The target is the NIF system FeS cluster assembly NifU C-terminal domain-containing protein.

Target sequence: MPELKDKITDRLNELRTFLQSDGGDLEIIAIEGKVVRLKLRGACGGCPHAAMTIKNGLERVLREEIDPEIVIERVI

Starting binder sequence: SPLERHLRRIAARFKHAPARRLAEIVLQGRFREGMREFERLLRIARRRGDRQLVREIEDVYIALFMLDEKAKAAANQ

The predicted pose of the binder on its target:
């Protein structure tokens, strides 16, 4: 069975394309169990409201598709 | 917009017609209708265990969310 980490990584890489199309990006810093540490870059990382909004949206997608206990922690 | 062009490109590859229709609603700027339809489709997809439909409509959700936020920001400027 694919490891939880691999599922999360693969899905986040797909979602990066939406961020990249808008001048942003994300970087996965670490995945430890169900806690995903990521950094938002570019246009997505410059505004605190936009960054929180994007982080919450990504978290929702991962919880819906992979595991409801997944938490994204944004690295500044 | 580049985000709209990206959504159009991704949606062209969707397997499910309802997901393609949802993308079109979003591309027309009909964000409230898009959110309602997204929620309806998500319930159906979960009930059926159709994981690919979930992934397709969640792709549209991310674009919807980003486009809606941009439209709100522009209206406040």
């Amino acid at each position: 069975m694919p490891e939880l980490k691999d599922k999360i990584t693969d899905r986040l890489n797909e979602l990066r394309t939406f961020l990249q199309s808008d001048g942003g990006d994300l970087e996965i810093i670490a995945i430890e169990g169900k806690v995903v540490r990521l950094k938002l870059r570019g246009a997505c990382g410059g505004c605190p409201h936009a960054a929180m909004t994007i982080k919450n949206g990504l978290e929702r997608v991962l919880r819906e598709e992979i595991d409801p206990e997944i938490v994204i922690e944004r690295v500044i | 917009s580049p985000l709209e062009r990206h959504l159009r490109r991704i949606a062209a590859r969707f397997k499910h017609a309802p997901a393609r229709r949802l993308a079109e609603i979003v591309l027309q700027g009909r964000f409230r209708e898009g959110m309602r339809e997204f929620e309806r489709l998500l319930r159906i997809a979960r009930r059926r265990g159709d994981r690919q439909l979930v992934r397709e409509i969640e792709d549209v959700y991310i674009a919807l969310f980003m486009l809606d936020e941009k439209a709100k920001a522009a209206a406040n400027q």

All structures and binding effects described here are computed predictions; none has been measured.

The first design, M66K/E69H/K70N, is predicted to bind far worse than the starting binder, which serves as the template until a design outranks it. In the template's fourth helix, M66 lies against target F18, L19 and D22, E69 meets target T53, and K70 forms a salt bridge with target D22. The variant cannot be placed reliably on the target, so its contacts are unknown. Adding a charge beside nonpolar residues and removing an ion pair could each contribute.

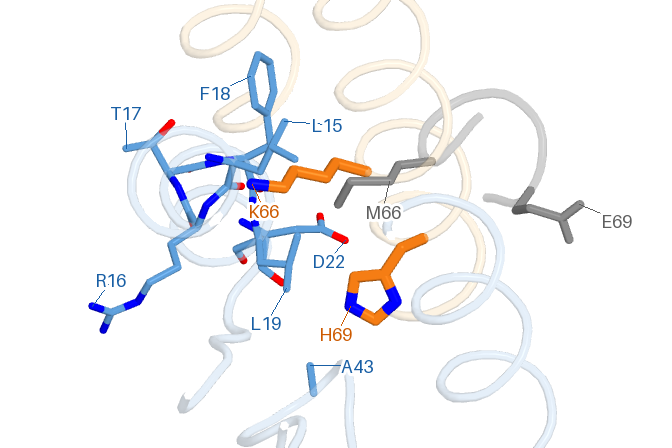
M66K and E69H, overlaid on the template's pose near target F18, L19 and D22, with old side chains in gray, new ones in orange and target residues in blue. Throughout, dashed lines are the polar contacts of just the one model drawn; the text goes by what most predictions agree on, which may be fewer bonds.

With R46M/E58D/I62L, predicted affinity falls sharply. Binder R46, in helix 3, originally pairs with target E64, while in helix 4 E58 touches target V61, E64 and E65, and I62 touches target F18 and V61. No dependable binding geometry emerges for this design. Methionine cannot keep the salt bridge, and the two conservative substitutions alter reach and branching, but their effects cannot be separated.

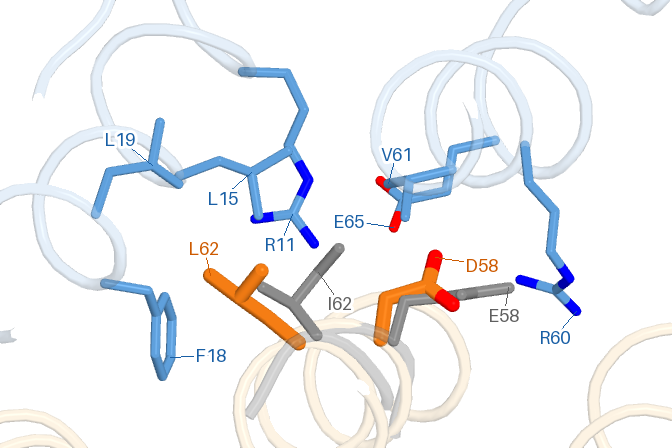
E58D and I62L, superimposed on the template's pose, with target F18, R60, V61 and E65.

R55I/I62Y/M66I ranks far worse than the template. Binder R55 had supplied a backbone hydrogen bond with target R11 and a salt bridge to target E65, and binder I62 and M66 had covered the nonpolar patch around target F18, L19 and V61. The variant's position is again uncertain. A bulky ring and a branched side chain may fit this patch poorly, although the lost ion pair could matter too.

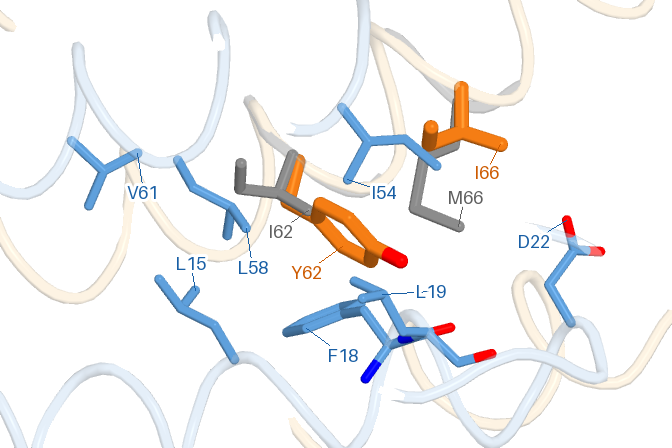
I62Y and M66I, laid over the template's pose, with target F18, L19, L58 and V61.

I10K/L42R/R46H is predicted to improve binding. Where binder L42 only touched target E64, arginine adds a salt bridge. Histidine at binder position 46 stays against the same glutamate, exchanging the old salt bridge for a hydrogen bond. In helix 1, K10 keeps isoleucine's contact with target F18, presumably through its methylene groups, and elsewhere binder Y61 gains a hydrogen bond to target R60. Giving one carboxylate two polar partners is a plausible source of the gain, though no substitution is tested alone. All three pass into the new template.

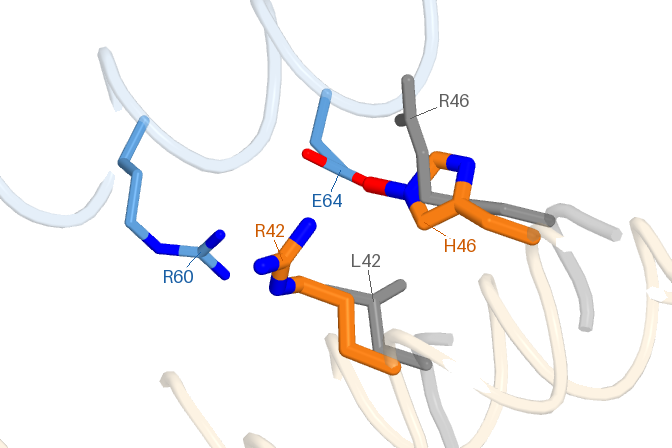
L42R and R46H beside target R60 and E64.

K70R leaves predicted binding about the same. The binder's lysine rests against target D22 and forms a salt bridge with it; arginine keeps the bridge without the close packing. Either cation appears adequate, and the template retains lysine.

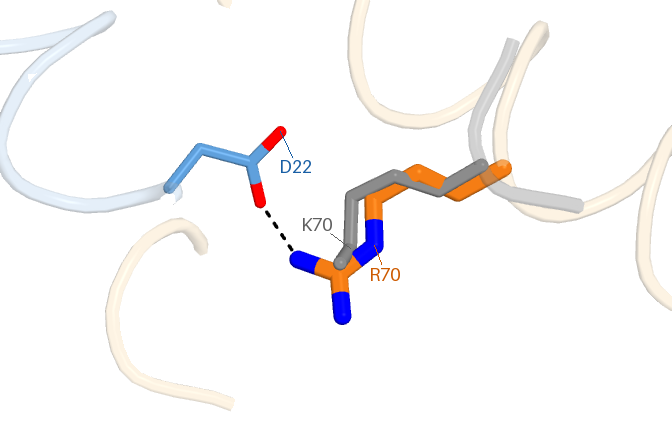
K70R with target D22.

Predicted binding is weaker with I62M. The binder's isoleucine sits among target F18, L58 and V61. Methionine keeps the first two and reaches target L15 and L19, but it leaves V61, and binder Y61 loses its contact with target G57. The compact, branched isoleucine probably suits this hollow better than a flexible chain that reaches toward one side.

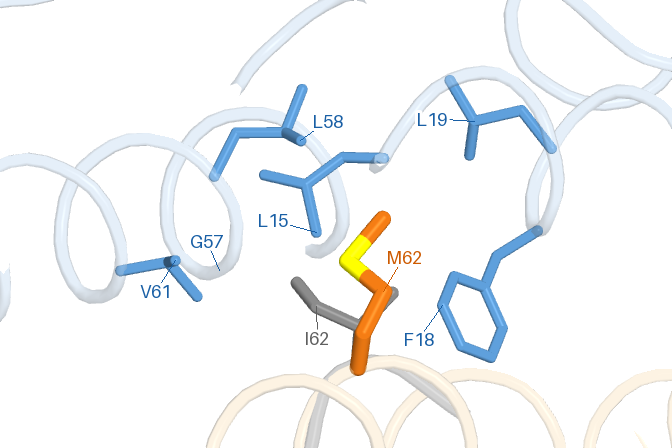
I62M among target L15, F18, L19, G57, L58 and V61.

On its own, M66K is predicted to impair binding severely. Lysine still touches target L19 and D22 and even gains a salt bridge to the aspartate. However, methionine's contact with target F18 disappears, as does that between binder I62 and target L58. The new ion pair apparently cannot repay the lost hydrophobic packing and the cost of partly removing an ammonium group from water. This substitution may also account for much of the loss in the first design.

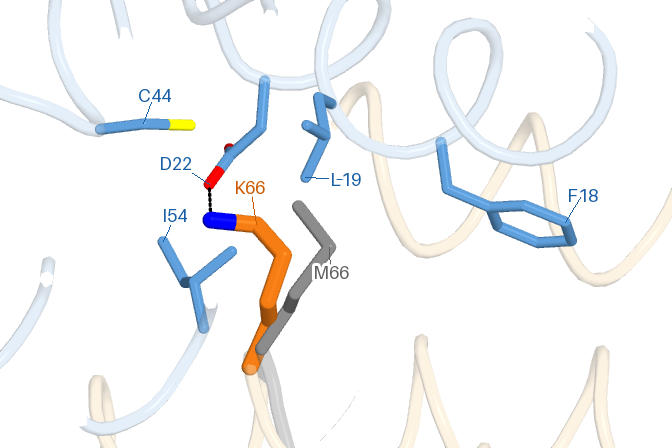
M66K near target F18, L19, D22 and I54.

H6F/R55Q/E58Y ranks about level with the template. Phenylalanine preserves binder H6's contacts with target T17, F18 and S21, but not its hydrogen bond to T17. Glutamine at binder position 55 gives up a salt bridge to target E14 and makes a backbone hydrogen bond with target R11. Tyrosine at 58 removes a negative charge near target E64 and E65, and trades a salt bridge to target R60 for hydrogen bonds to R60 and E64. Binder E39 now pairs with R60, while binder L3 and F38 lose touch with target F18 and R60, respectively. Gains and losses may cancel, and none of the substitutions is kept.

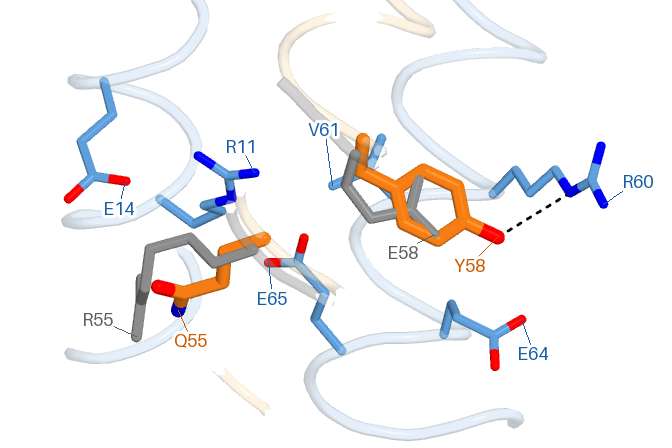
E58Y and R55Q with target R11, E14, R60, V61, E64 and E65.

Predicted affinity rises with E58S. The binder's glutamate forms a salt bridge with target R60, but also lies close to two target carboxylates, E64 and E65. Serine keeps the contact with target V61 and hydrogen-bonds to E65. Binder E39 takes over the pairing with R60, binder F38 loses its contact there, and binder V54 settles against E65. The likely benefit is relief of repulsion while the target arginine keeps a partner. Tyrosine also removed the charge, with no net gain, but it is much larger and came with other substitutions. S58 joins the template.

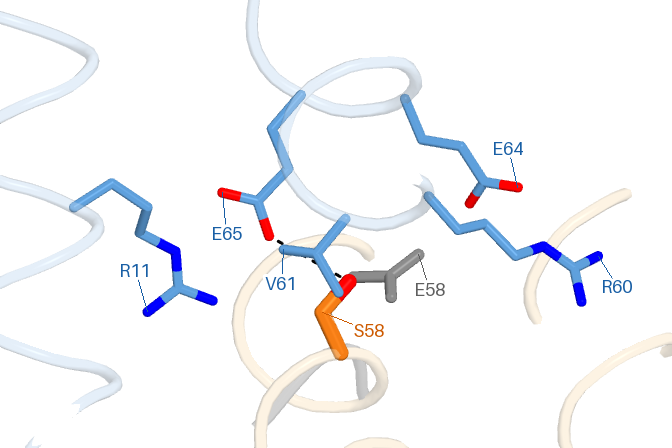
E58S beside target R60, V61, E64 and E65.

The M66E design is predicted to bind worse. Glutamate touches target L19 and hydrogen-bonds to its backbone, but loses methionine's contact with target F18 and brings a like charge close to target D22. Binder I62 also parts from F18, and binder E69 exchanges its hydrogen bond and packing with target T53 for a contact with target A50. Since both charges fare poorly at position 66, the site seems to prefer a nonpolar chain.

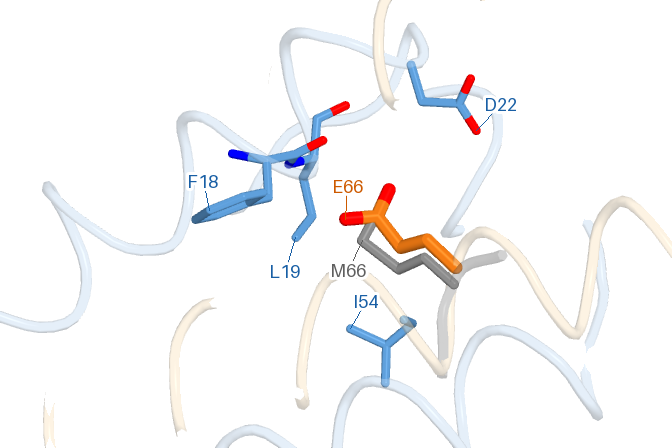
M66E with target F18, L19, D22 and I54.

V54M makes no appreciable difference to predicted affinity. The binder's valine touches target E65, whereas methionine touches the adjacent E64. This looks like an even exchange of peripheral contacts, and valine stays.

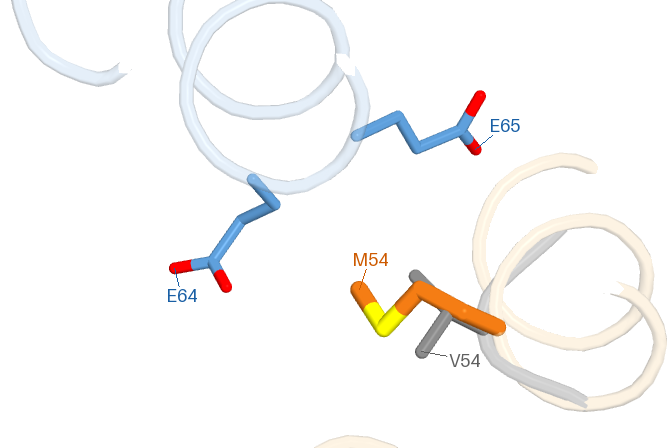
V54M next to target E64 and E65.

With P2R, the ranking is essentially unchanged. At the start of binder helix 1, proline and arginine alike only graze target S21, so the added charge seems to find little to act on. The template keeps proline.

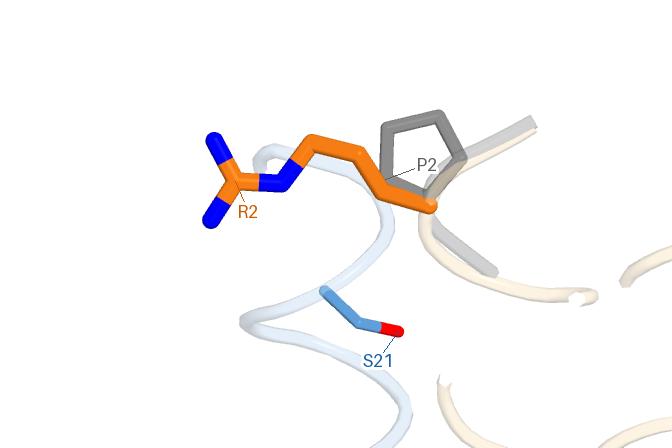
P2R near target S21.

K10Y/V54S/R55Y makes predicted binding much weaker. Binder Y10 meets target F18 as lysine did, while S54 retains little of valine's contact with target E65. Binder Y55 keeps the backbone hydrogen bond with target R11 and touches E65, but cannot reproduce arginine's salt bridge to target E14. Binder I62 also loses contact with F18. These changes do not readily explain so large a drop, particularly as the design containing R55Q lost the same bridge with no net penalty.

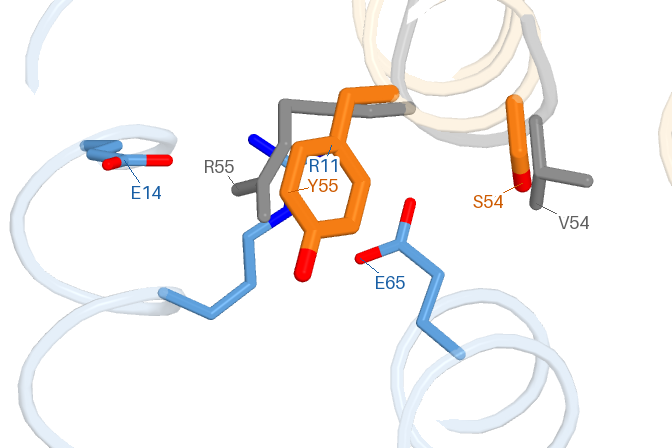
R55Y and V54S with target R11, E14 and E65.

R55Q/S58L/I62S is predicted to bind far worse, and its placement is too uncertain to assign contacts. In the template, R55 pairs with target E14, S58 hydrogen-bonds to target E65, and I62 nestles against target F18, L58 and V61. Putting a small polar residue in that hydrophobic site is a reasonable suspect, given the sensitivity seen with I62M, but the other two substitutions remove polar interactions and may share the blame.

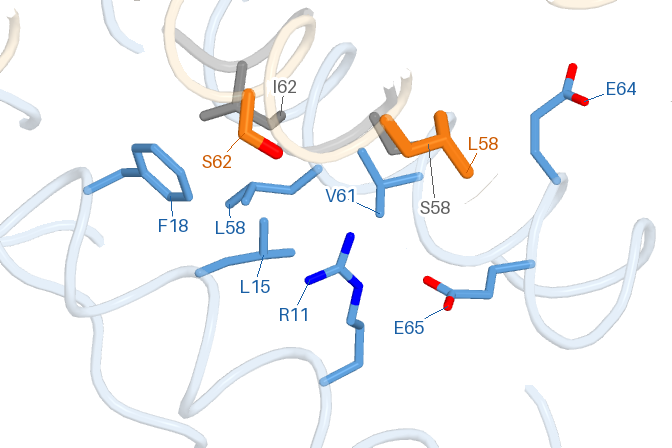
I62S and S58L, overlaid on the template's pose, with target F18, L58, V61 and E65.

Predicted affinity holds steady with D68N. Neither side chain at this helix 4 position makes a persistent contact with the target, which probably explains why removing the charge matters little. Neighbouring binder E69 gains a contact with target A50 without evident benefit, and the substitution is not adopted.

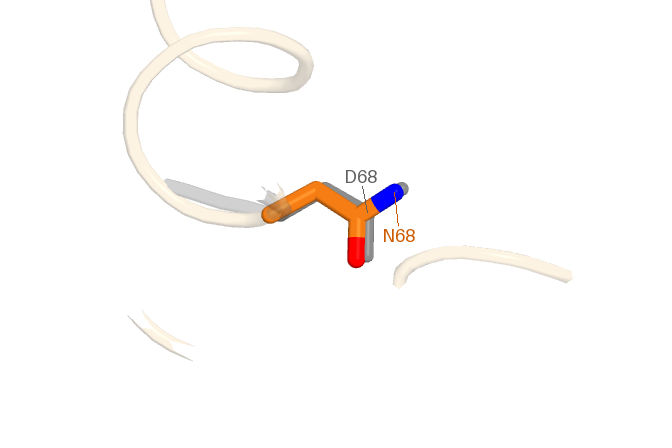
D68N on the binder, with no target residue close enough to be drawn.

P2N ranks about the same as the template. Asparagine, like the binder's proline, merely brushes target S21. Together with P2R, this suggests a tolerant position at the edge of the interface, and proline remains.

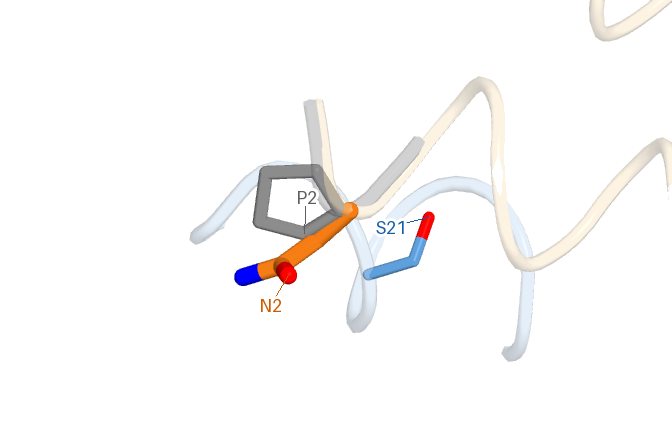
P2N beside target S21.

V54I has little effect on predicted binding. Isoleucine rests against target E65 just as the binder's valine does, and its extra carbon appears to gain nothing beside a charged surface residue. The template is unchanged.

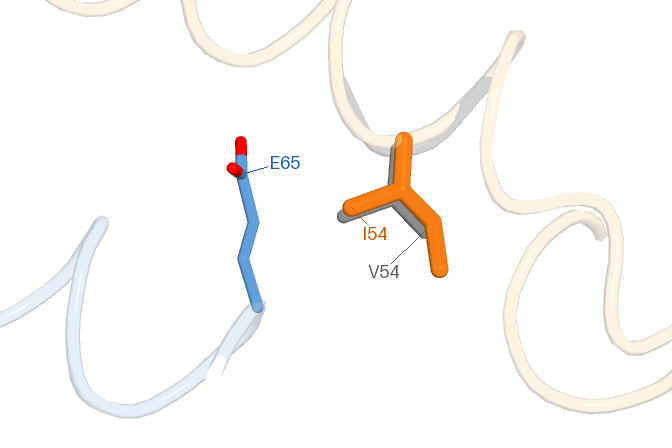
V54I with target E65.

The R42Y design is predicted to bind about as well as the template. Tyrosine keeps the contact with target E64 but loses the salt bridge, and it also removes a positive charge from beside target R60. These effects may offset each other, which cautions against crediting the earlier gain from I10K/L42R/R46H to that bridge alone. Binder R42 is retained.

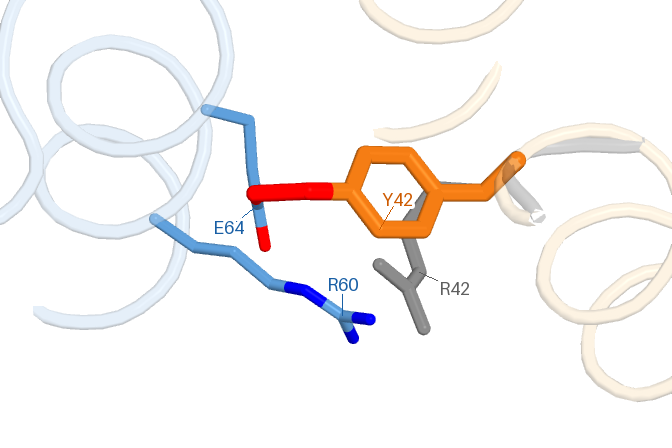
R42Y near target R60 and E64.

F65L is predicted to improve binding. The binder's phenylalanine lies against target T53 and G57, whereas leucine touches only T53. Around it, binder M66 gains a contact with target I54 and binder E69 one with target A50, while binder I62 loses its contact with target F18. The smaller side chain may let this end of helix 4 seat more closely against the target. Because I62 also parted from F18 in designs that ranked worse, that contact alone is a poor guide to the outcome. L65 is carried forward.

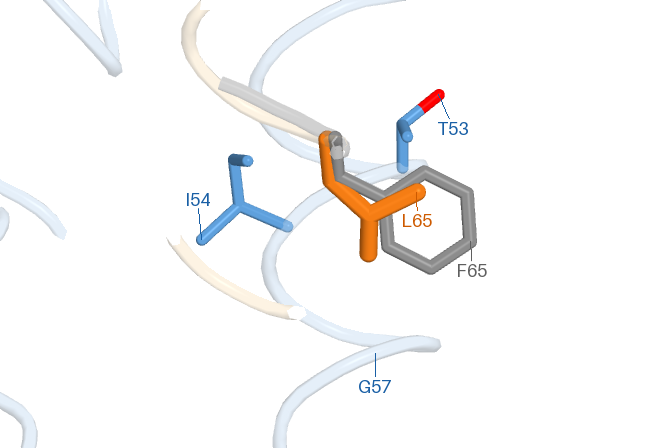
F65L beside target T53, I54 and G57.

The best design overall is therefore I10K/L42R/R46H/E58S/F65L. It ranks far better than the starting binder, and its interface is predicted with confidence.

Final binder sequence: SPLERHLRRKAARFKHAPARRLAEIVLQGRFREGMREFERLRRIAHRRGDRQLVREISDVYIALLMLDEKAKAAANQ

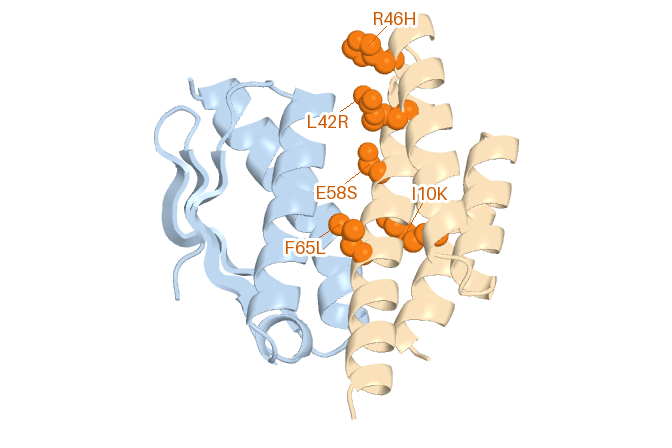
The whole final complex, with the target in pale blue, the binder in pale orange and the side chains that differ from the start as orange spheres.

Against this target, the predictions favor a closely fitted nonpolar face on binder helix 4. Position 62 is best served by isoleucine against target G57, L58 and V61, and position 66 by methionine against target F18, L19 and I54. At position 65, beside target T53, leucine is preferred to phenylalanine. Binder Y61 extends this face, while L3, H6, L7 and K10 of helix 1 join D59 and A63 in surrounding target F18, although none of these is varied alone.

Around that core, the predictions favor polar partners for the target's charges: a small, neutral hydrogen-bonding residue at binder position 58 for target E65, lysine or arginine at 70 for target D22, and arginine or tyrosine at 42 against target E64. The final model also pairs binder E39 with target R60, binder D59 with target R11, and binder R55 with target E14 and E65, and binder E69 hydrogen-bonds to target H49 and T53. Binder positions 2, 54 and 68 tolerate the single substitutions tried but offer no gain. The predictions argue against a charge of either sign at 66, even one that makes a salt bridge, against a carboxylate at 58, and against assuming that another hydrophobic residue can stand in for isoleucine at 62.